User: A tyrosine sits on a strand in the middle of this site, on an antibiotic biosynthesis monooxygenase from Lentihominibacter. How does my 69-residue minibinder meet it?

Target: MTALTMLVTYKAKPGMRQTYVQQLRSSGILKKIREENGCLSYDFYFSEEDENTLLLVEQWQDADCQKIHLEQPHMKEAMAVKEQYIDQTSVVKASTL

Starting binder: QSIRDEIKVEYGGKPTRKAKYVGEKDRSLEVWDGVDKDGNEIVILIIFDNPNHSEDADYKVLILKIEKN

Structure prediction before any mutation:
Amino acid sequence: MTALTMLVTYKAKPGMRQTYVQQLRSSGILKKIREENGCLSYDFYFSEEDENTLLLVEQWQDADCQKIHLEQPHMKEAMAVKEQYIDQTSVVKASTL
Amino acid sequence: QSIRDEIKVEYGGKPTRKAKYVGEKDRSLEVWDGVDKDGNEIVILIIFDNPNHSEDADYKVLILKIEKN
């Protein structure tokens, strides 16, 4: 099995990047994600270059665990939060060497 | 030798983004763009714990091959 790493870059609406992460935390969504089978890490970082940019680094035991992650009910809730606060998303999907 | 010098020598990249962990830990992320020996584009993640405490900071390096369309 090969671990999967995702680097996700979000452009938040002006002034909203902290609110986005706080909503995921306070709603319990972030805890549910981190407790999923095969979730090795799920960490947010605030960009030092752009006050409205944040990064998410996800690590999963394998790609199957990440597929199952996307199907979880709490991920539907996470997408609703994302739609409220995030304008753009880009993803780098890769295997860790 | 610092980890940054080793990455620069091996992959020829430079840091393109820096970010601070959202949480209670003193942790930071550097993102580097580079190319491996076969010419494939890669992204390198360096995750530092306690980065303000000199070269003794713990770090983790992840080398990612970009998925092509």
């Amino acid at each position: 099995m090969t671990a999967l790493t995702m680097l996700v870059t979000y452009k938040a609406k002006p002034g909203m990047r902290q609110t986005y992460v706080q909503q995921l935390r306070s709603s319990g969504i972030l805890k549910k994600i981190r407790e999923e089978n095969g979730c090795l890490s799920y960490d947010f970082y605030f960009s030092e270059e752009d006050e409205n940019t944040l990064l998410l680094v996800e690590q999963w035991q394998d790609a199957d665990c990440q597929k199952i992650h996307l199907e979880q009910p709490h991920m539907k809730e996470a997408m609703a939060v994302k739609e409220q606060y995030i304008d753009q998303t880009s993803v780098v999907k890769a295997s860790t060497l | 030798q610092s980890i940054r010098d080793e990455i620069k020598v091996e992959y020829g990249g430079k840091p393109t983004r820096k970010a601070k962990y959202v949480g209670e830990k003193d942790r930071s992320l550097e993102v580097w763009d580079g190319v491996d020996k076969d010419g494939n584009e890669i992204v390198i993640l360096i995750i530092f714990d306690n980065p303000n405490h000199s070269e003794d900071a713990d770090y983790k390096v992840l080398i990612l091959k970009i998925e092509k369309n």

Reply: All structures and outcomes here are computed, with nothing measured in a lab. That tyrosine is target Y45, touched by binder A19, Y21, V22, R27 and L29. The binder's first strand and following loop form backbone hydrogen bonds with target F44, F46 and E48, while its fourth strand runs beside the target's tail, K93 to L97.

User: Binder K20, on the first strand, pairs its backbone with target F46. Would K20R bind better or worse than the starting design?

Reply: Neither; the prediction is about the same. Arginine keeps the pairing and adds a salt bridge to target E48, but binder L29 and V31 lose contact with target L55 and L7, perhaps offsetting it.

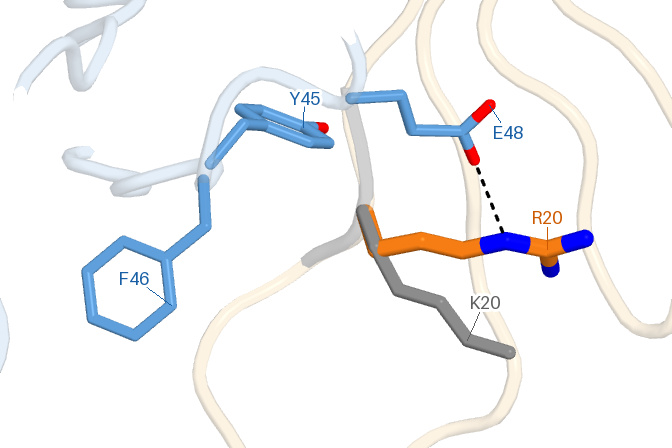
K20R near target Y45, F46 and E48, with the old side chain gray, the new one orange and target residues blue. Each close-up shows one of several predicted models, with close polar atoms joined by dashes; some don't hold up in repeat predictions, and the text doesn't count them.

User: Binder K18 hydrogen-bonds through its backbone to target E48 and E49, and fourth-strand I63 does so to target L97. Should I order K18R/I63L?

Reply: Predicted binding is about the same. R18 repeats the lysine's contacts, and L63 adds packing against L97. Both conservative swaps preserve the backbone bonds, which may be why little changes.

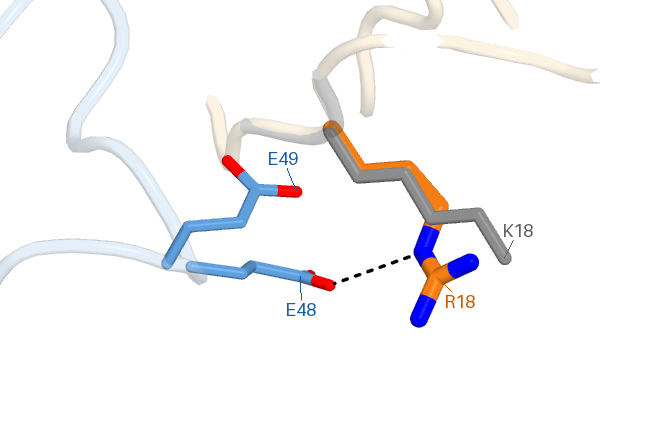
K18R beside target E48 and E49.

User: Binder K18 also rests against target E48. Would K18R alone bind any differently?

Reply: Essentially no differently, in the model. Arginine makes the same contacts, so either long, positive side chain seems to suit this acidic loop.

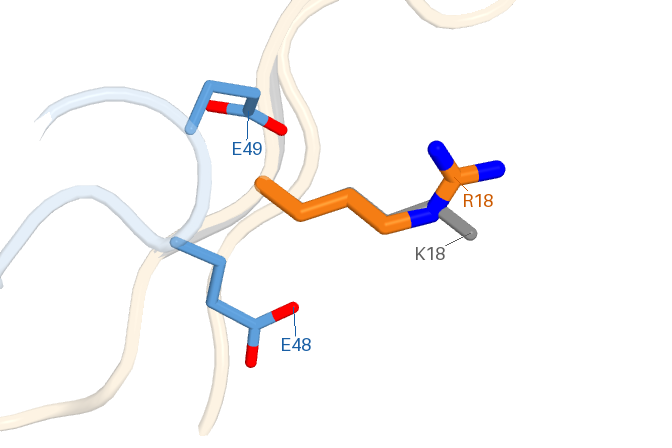
K18R alone, with target E48 and E49.

User: Binder L64 lies against target T5 and A94, and loop residue E67 pairs its backbone with target K93. What happens to affinity with L64F/E67D?

Reply: Predicted affinity holds steady. F64 covers the same residues, while D67 only grazes K93. The larger ring finds no new partner, and the lost pairing appears affordable.

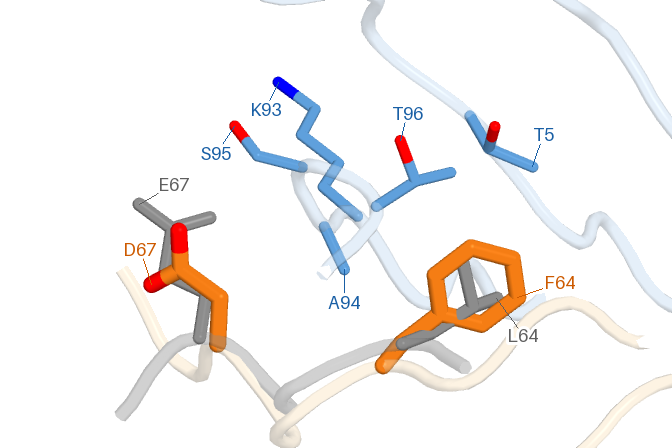
L64F/E67D with target T5, K93 and A94.

User: Binder E30, on the second strand, has no stable target contact. Is E30D positive, negative or null for affinity?

Reply: Null, most likely, by prediction. Aspartate doesn't engage the target either. Elsewhere, binder V43 reaches target V92, while binder V22 and L29 lose target V21 and L55.

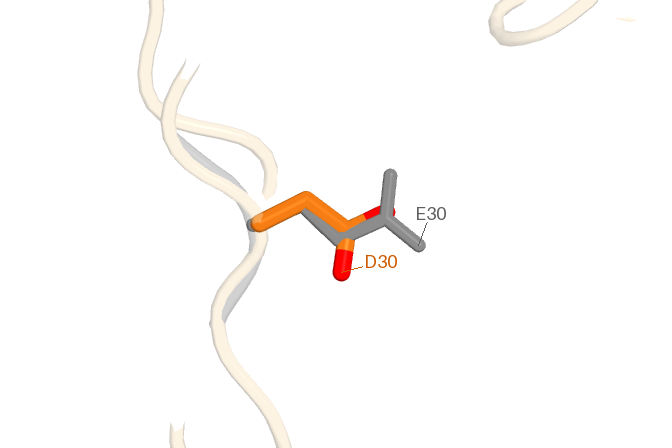
E30D, with no target residue close enough to draw.

User: Second-strand R27 of the binder forms a salt bridge with target D43 and leans on Y45, while binder I63 bonds to target L97. Is R27Y/I63F a predicted improvement?

Reply: No, roughly equal. Y27 has no lasting contact, while F63 keeps the backbone bond and packs against L97. Binder K65 also gains backbone pairing with target S95. Either the salt bridge matters little or gains along the tail compensate.

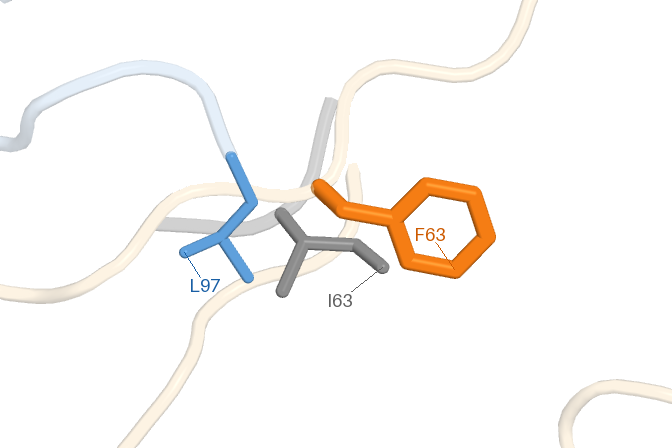
I63F beside target L97.

User: Binder K65 rests on target L97, and binder E67 pairs with target K93. Would K65Y/E67L bind better or worse?

Reply: Neither; it is modelled as about the same. Y65 still covers L97, and L67 trades the backbone bond for packing against K93. Neither charge seems essential here.

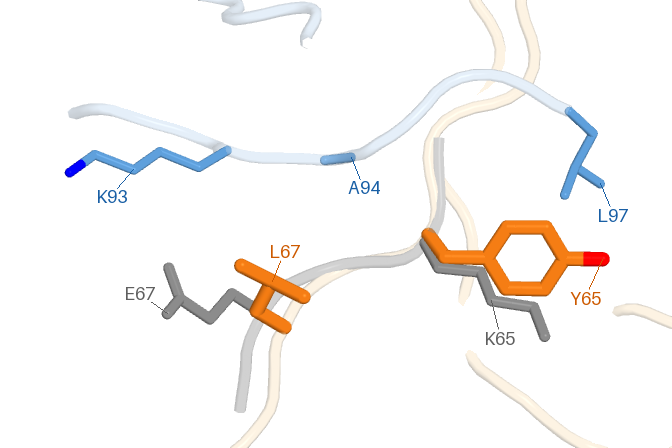
K65Y/E67L with target K93, A94 and L97.

User: First-strand R17 of the binder hydrogen-bonds to target T9, and its loop residue E24 makes no stable contact. Is R17L/E24D worth ordering?

Reply: Predicted binding improves, so this becomes the current lead. L17 gives up the hydrogen bond and settles against target L55, while D24 stays out of contact. A nonpolar side chain plausibly suits that leucine better than a charged one, though this step cannot separate the two substitutions.

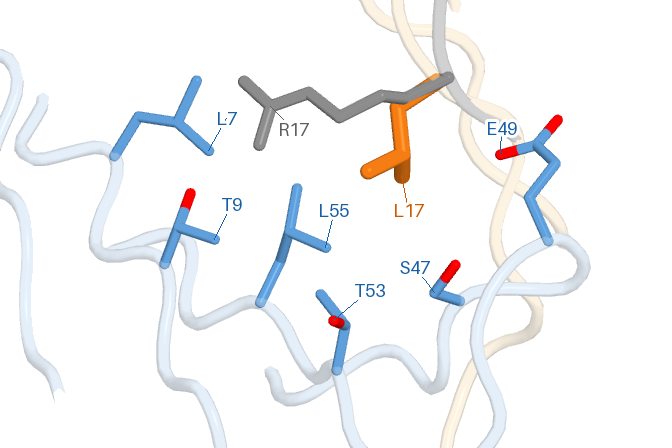
R17L near target L7, T9, S47 and L55.

User: In the current lead, L64 contacts target T5 and A94, while K65 pairs with target S95 and rests on L97. Would L64F/K65E bind any differently?

Reply: Yes, more weakly, the prediction says. F64 extends to target L7 and V92, but E65 loses both contacts and merely brushes K93. Since L64F was tolerated in another combination, I suspect the glutamate, although neither is tested alone.

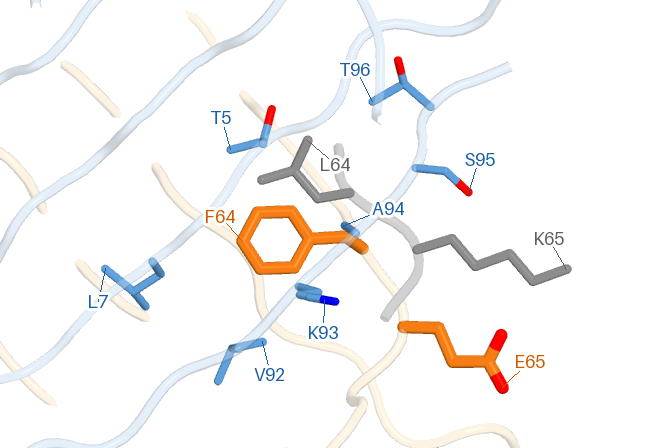
L64F/K65E among target T5, L7, V92, A94 and S95.

User: Fourth-strand I66 of the binder sits against target V92. What happens to affinity with I66W?

Reply: Computed affinity holds steady. Tryptophan also packs against V92, and binder K60 gains a hydrogen bond to target Q59. There seems to be room for bulk, but no reward for it.

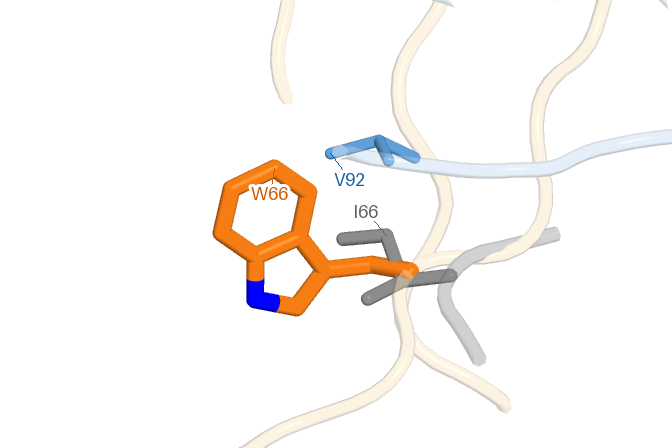
I66W beside target V92, with the old binder laid onto the new pose.

User: Third-strand L45 of the binder lightly touches target T5, L7 and V57, while binder I63 both bonds to and packs against target L97. How would you rate L45V/I63S?

Reply: Negative, most likely, for predicted affinity. V45 only skims L7, and S63 loses its hold on L97, backbone bond included. Both substitutions remove nonpolar bulk, which may loosen the fit, but their shares are unclear.

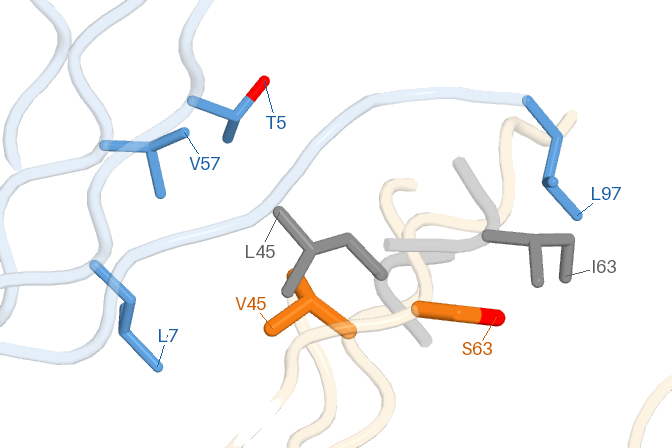
L45V/I63S with target T5, L7, V57 and L97.

User: Binder L17 contacts target L55, and third-strand I47 just grazes target Y45. Is L17Y/I47Y predicted to improve on the current lead?

Reply: No, roughly equal. Y17 spreads over target S47, T53 and L55, and Y47 meets target Y45. Binder V43 and L45 also reach target L7, and binder L64 reaches target S95. The rings fit, but extra contact does not guarantee a gain.

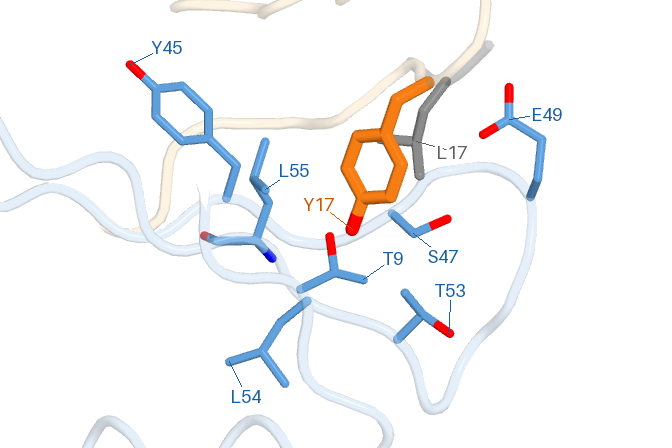
L17Y near target S47, T53 and L55.

User: Back at binder I66, which touches target V92, would I66V bind better or worse than the current lead?

Reply: Better, by prediction, and it is carried forward. Valine stays against V92, while binder V43 and L45 gain target L7 and binder L64 gains target S95. A smaller, strand-friendly residue may let the sheet settle closer. Those same gains appeared in the previous step without benefit, however, so they are an incomplete explanation.

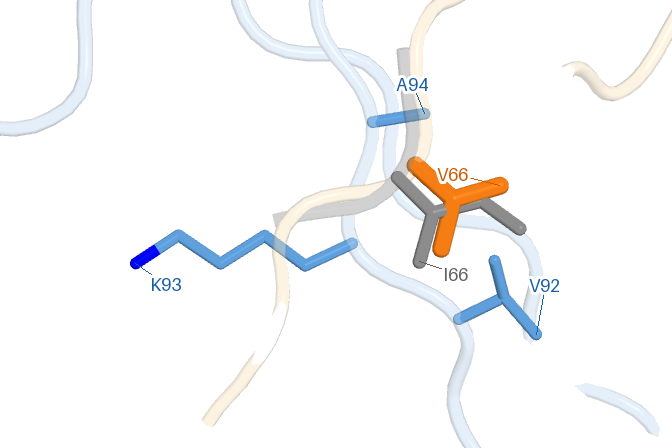
I66V with target V92, K93 and A94.

User: Binder E30 still has no stable contact. Should I order E30D on this new lead?

Reply: Predicted binding drops sharply. D30 remains out of contact, yet binder K65 loses its pairing with target S95, and the V43 and L64 contacts just gained disappear. Aspartate is a poor strand former and might distort the sheet, but it was harmless in the starting design, so the contacts leave the size of this loss unexplained.

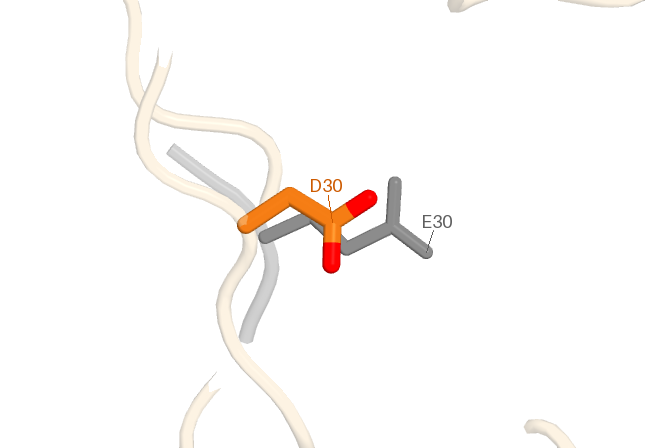
E30D in the current lead, with no target residue near enough to show.

User: Binder K65 pairs with target S95 and lies against L97. Would K65P bind any differently?

Reply: Yes, it is expected to bind more weakly. P65 loses both contacts and touches target A94 instead, and binder V66 leaves target V92. Proline has no backbone amide hydrogen and bends strands, which probably disrupts pairing along the tail.

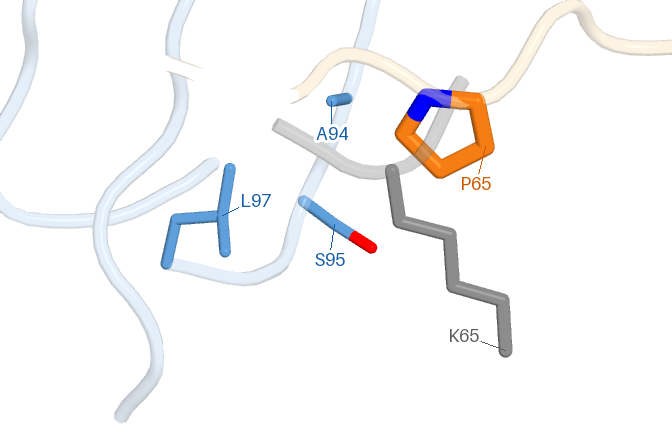
K65P with target A94, S95 and L97.

User: Binder K20 pairs with target F46, and binder E30 has no steady partner. What happens to affinity when K20R/E30D enters the current lead?

Reply: Predicted affinity falls. R20 again forms a salt bridge with target E48, and D30 stays clear of the target. E30D is the likelier cause, since it hurts this lead by itself, though the contacts don't show how.

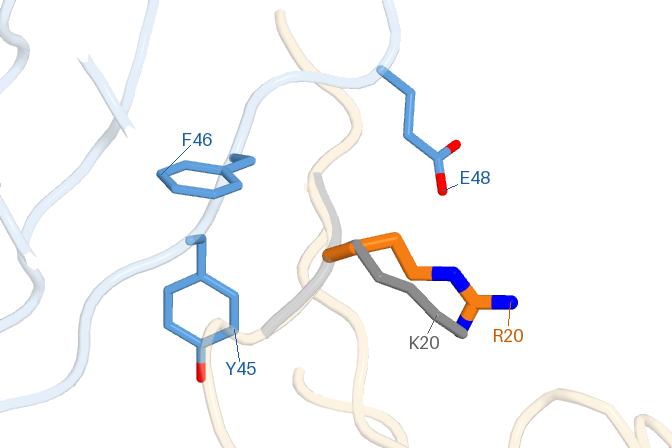
K20R beside target Y45, F46 and E48.

User: Binder V22, in a loop, makes backbone bonds to target R25 and F44 and nestles against F44, Y45 and F46. Binder L64 covers target T5, A94 and S95. How do you rate V22S/L64S?

Reply: Strongly negative, most likely, in the model. S22 keeps F44 and F46 and adds a hydrogen bond to the F44 backbone, but loses Y45 and R25. S64 retains only A94, and the neighbouring contacts with target S95 and V92 go too. Small polar side chains probably cover these patches poorly, though either substitution could dominate.

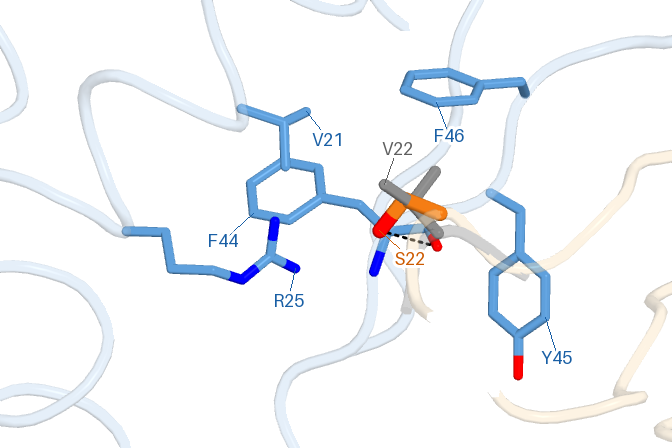
V22S with target R25, F44, Y45 and F46.

User: Which design comes out best, and what does this target want?

Reply: The best carries R17L/E24D/I66V. It has a confidently modelled interface and is predicted to bind better than the starting design.

Final binder: QSIRDEIKVEYGGKPTLKAKYVGDKDRSLEVWDGVDKDGNEIVILIIFDNPNHSEDADYKVLILKVEKN

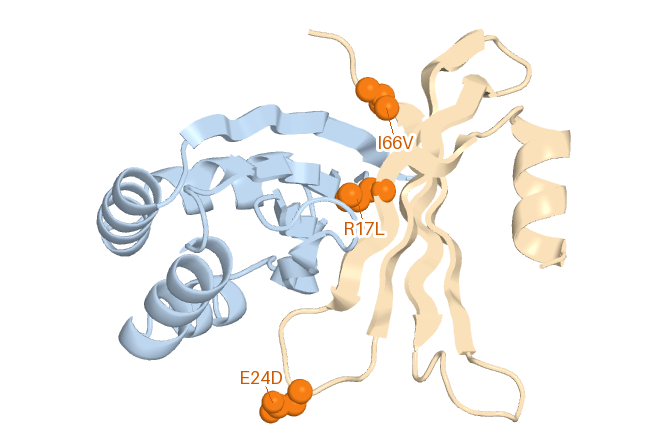
The whole final complex, with the target pale blue, the binder pale orange and side chains that differ from the start as orange spheres.

The predictions favor backbone pairing along two stretches of the target: binder K18, K20 and V22 with target E48, F46 and F44, and binder K65 and E67 with target S95 and K93. Binder A19, Y21, V22, R27 and L29 surround target Y45.

Among side chains, they favor leucine or tyrosine at binder 17 against target L55, and valine at 66 against target V92. Nonpolar residues appear preferred at binder 22, 45, 63 and 64, although that evidence comes from paired substitutions. Lysine and arginine serve equally at 18 and 20, and neither an added salt bridge nor larger rings bring a predicted gain.

They argue against proline at binder 65, probably glutamate there too, and the combinations that put serine at 22, 63 or 64. They also favor keeping binder E30: even without touching the target, a substitution that is harmless in one design can be costly in another.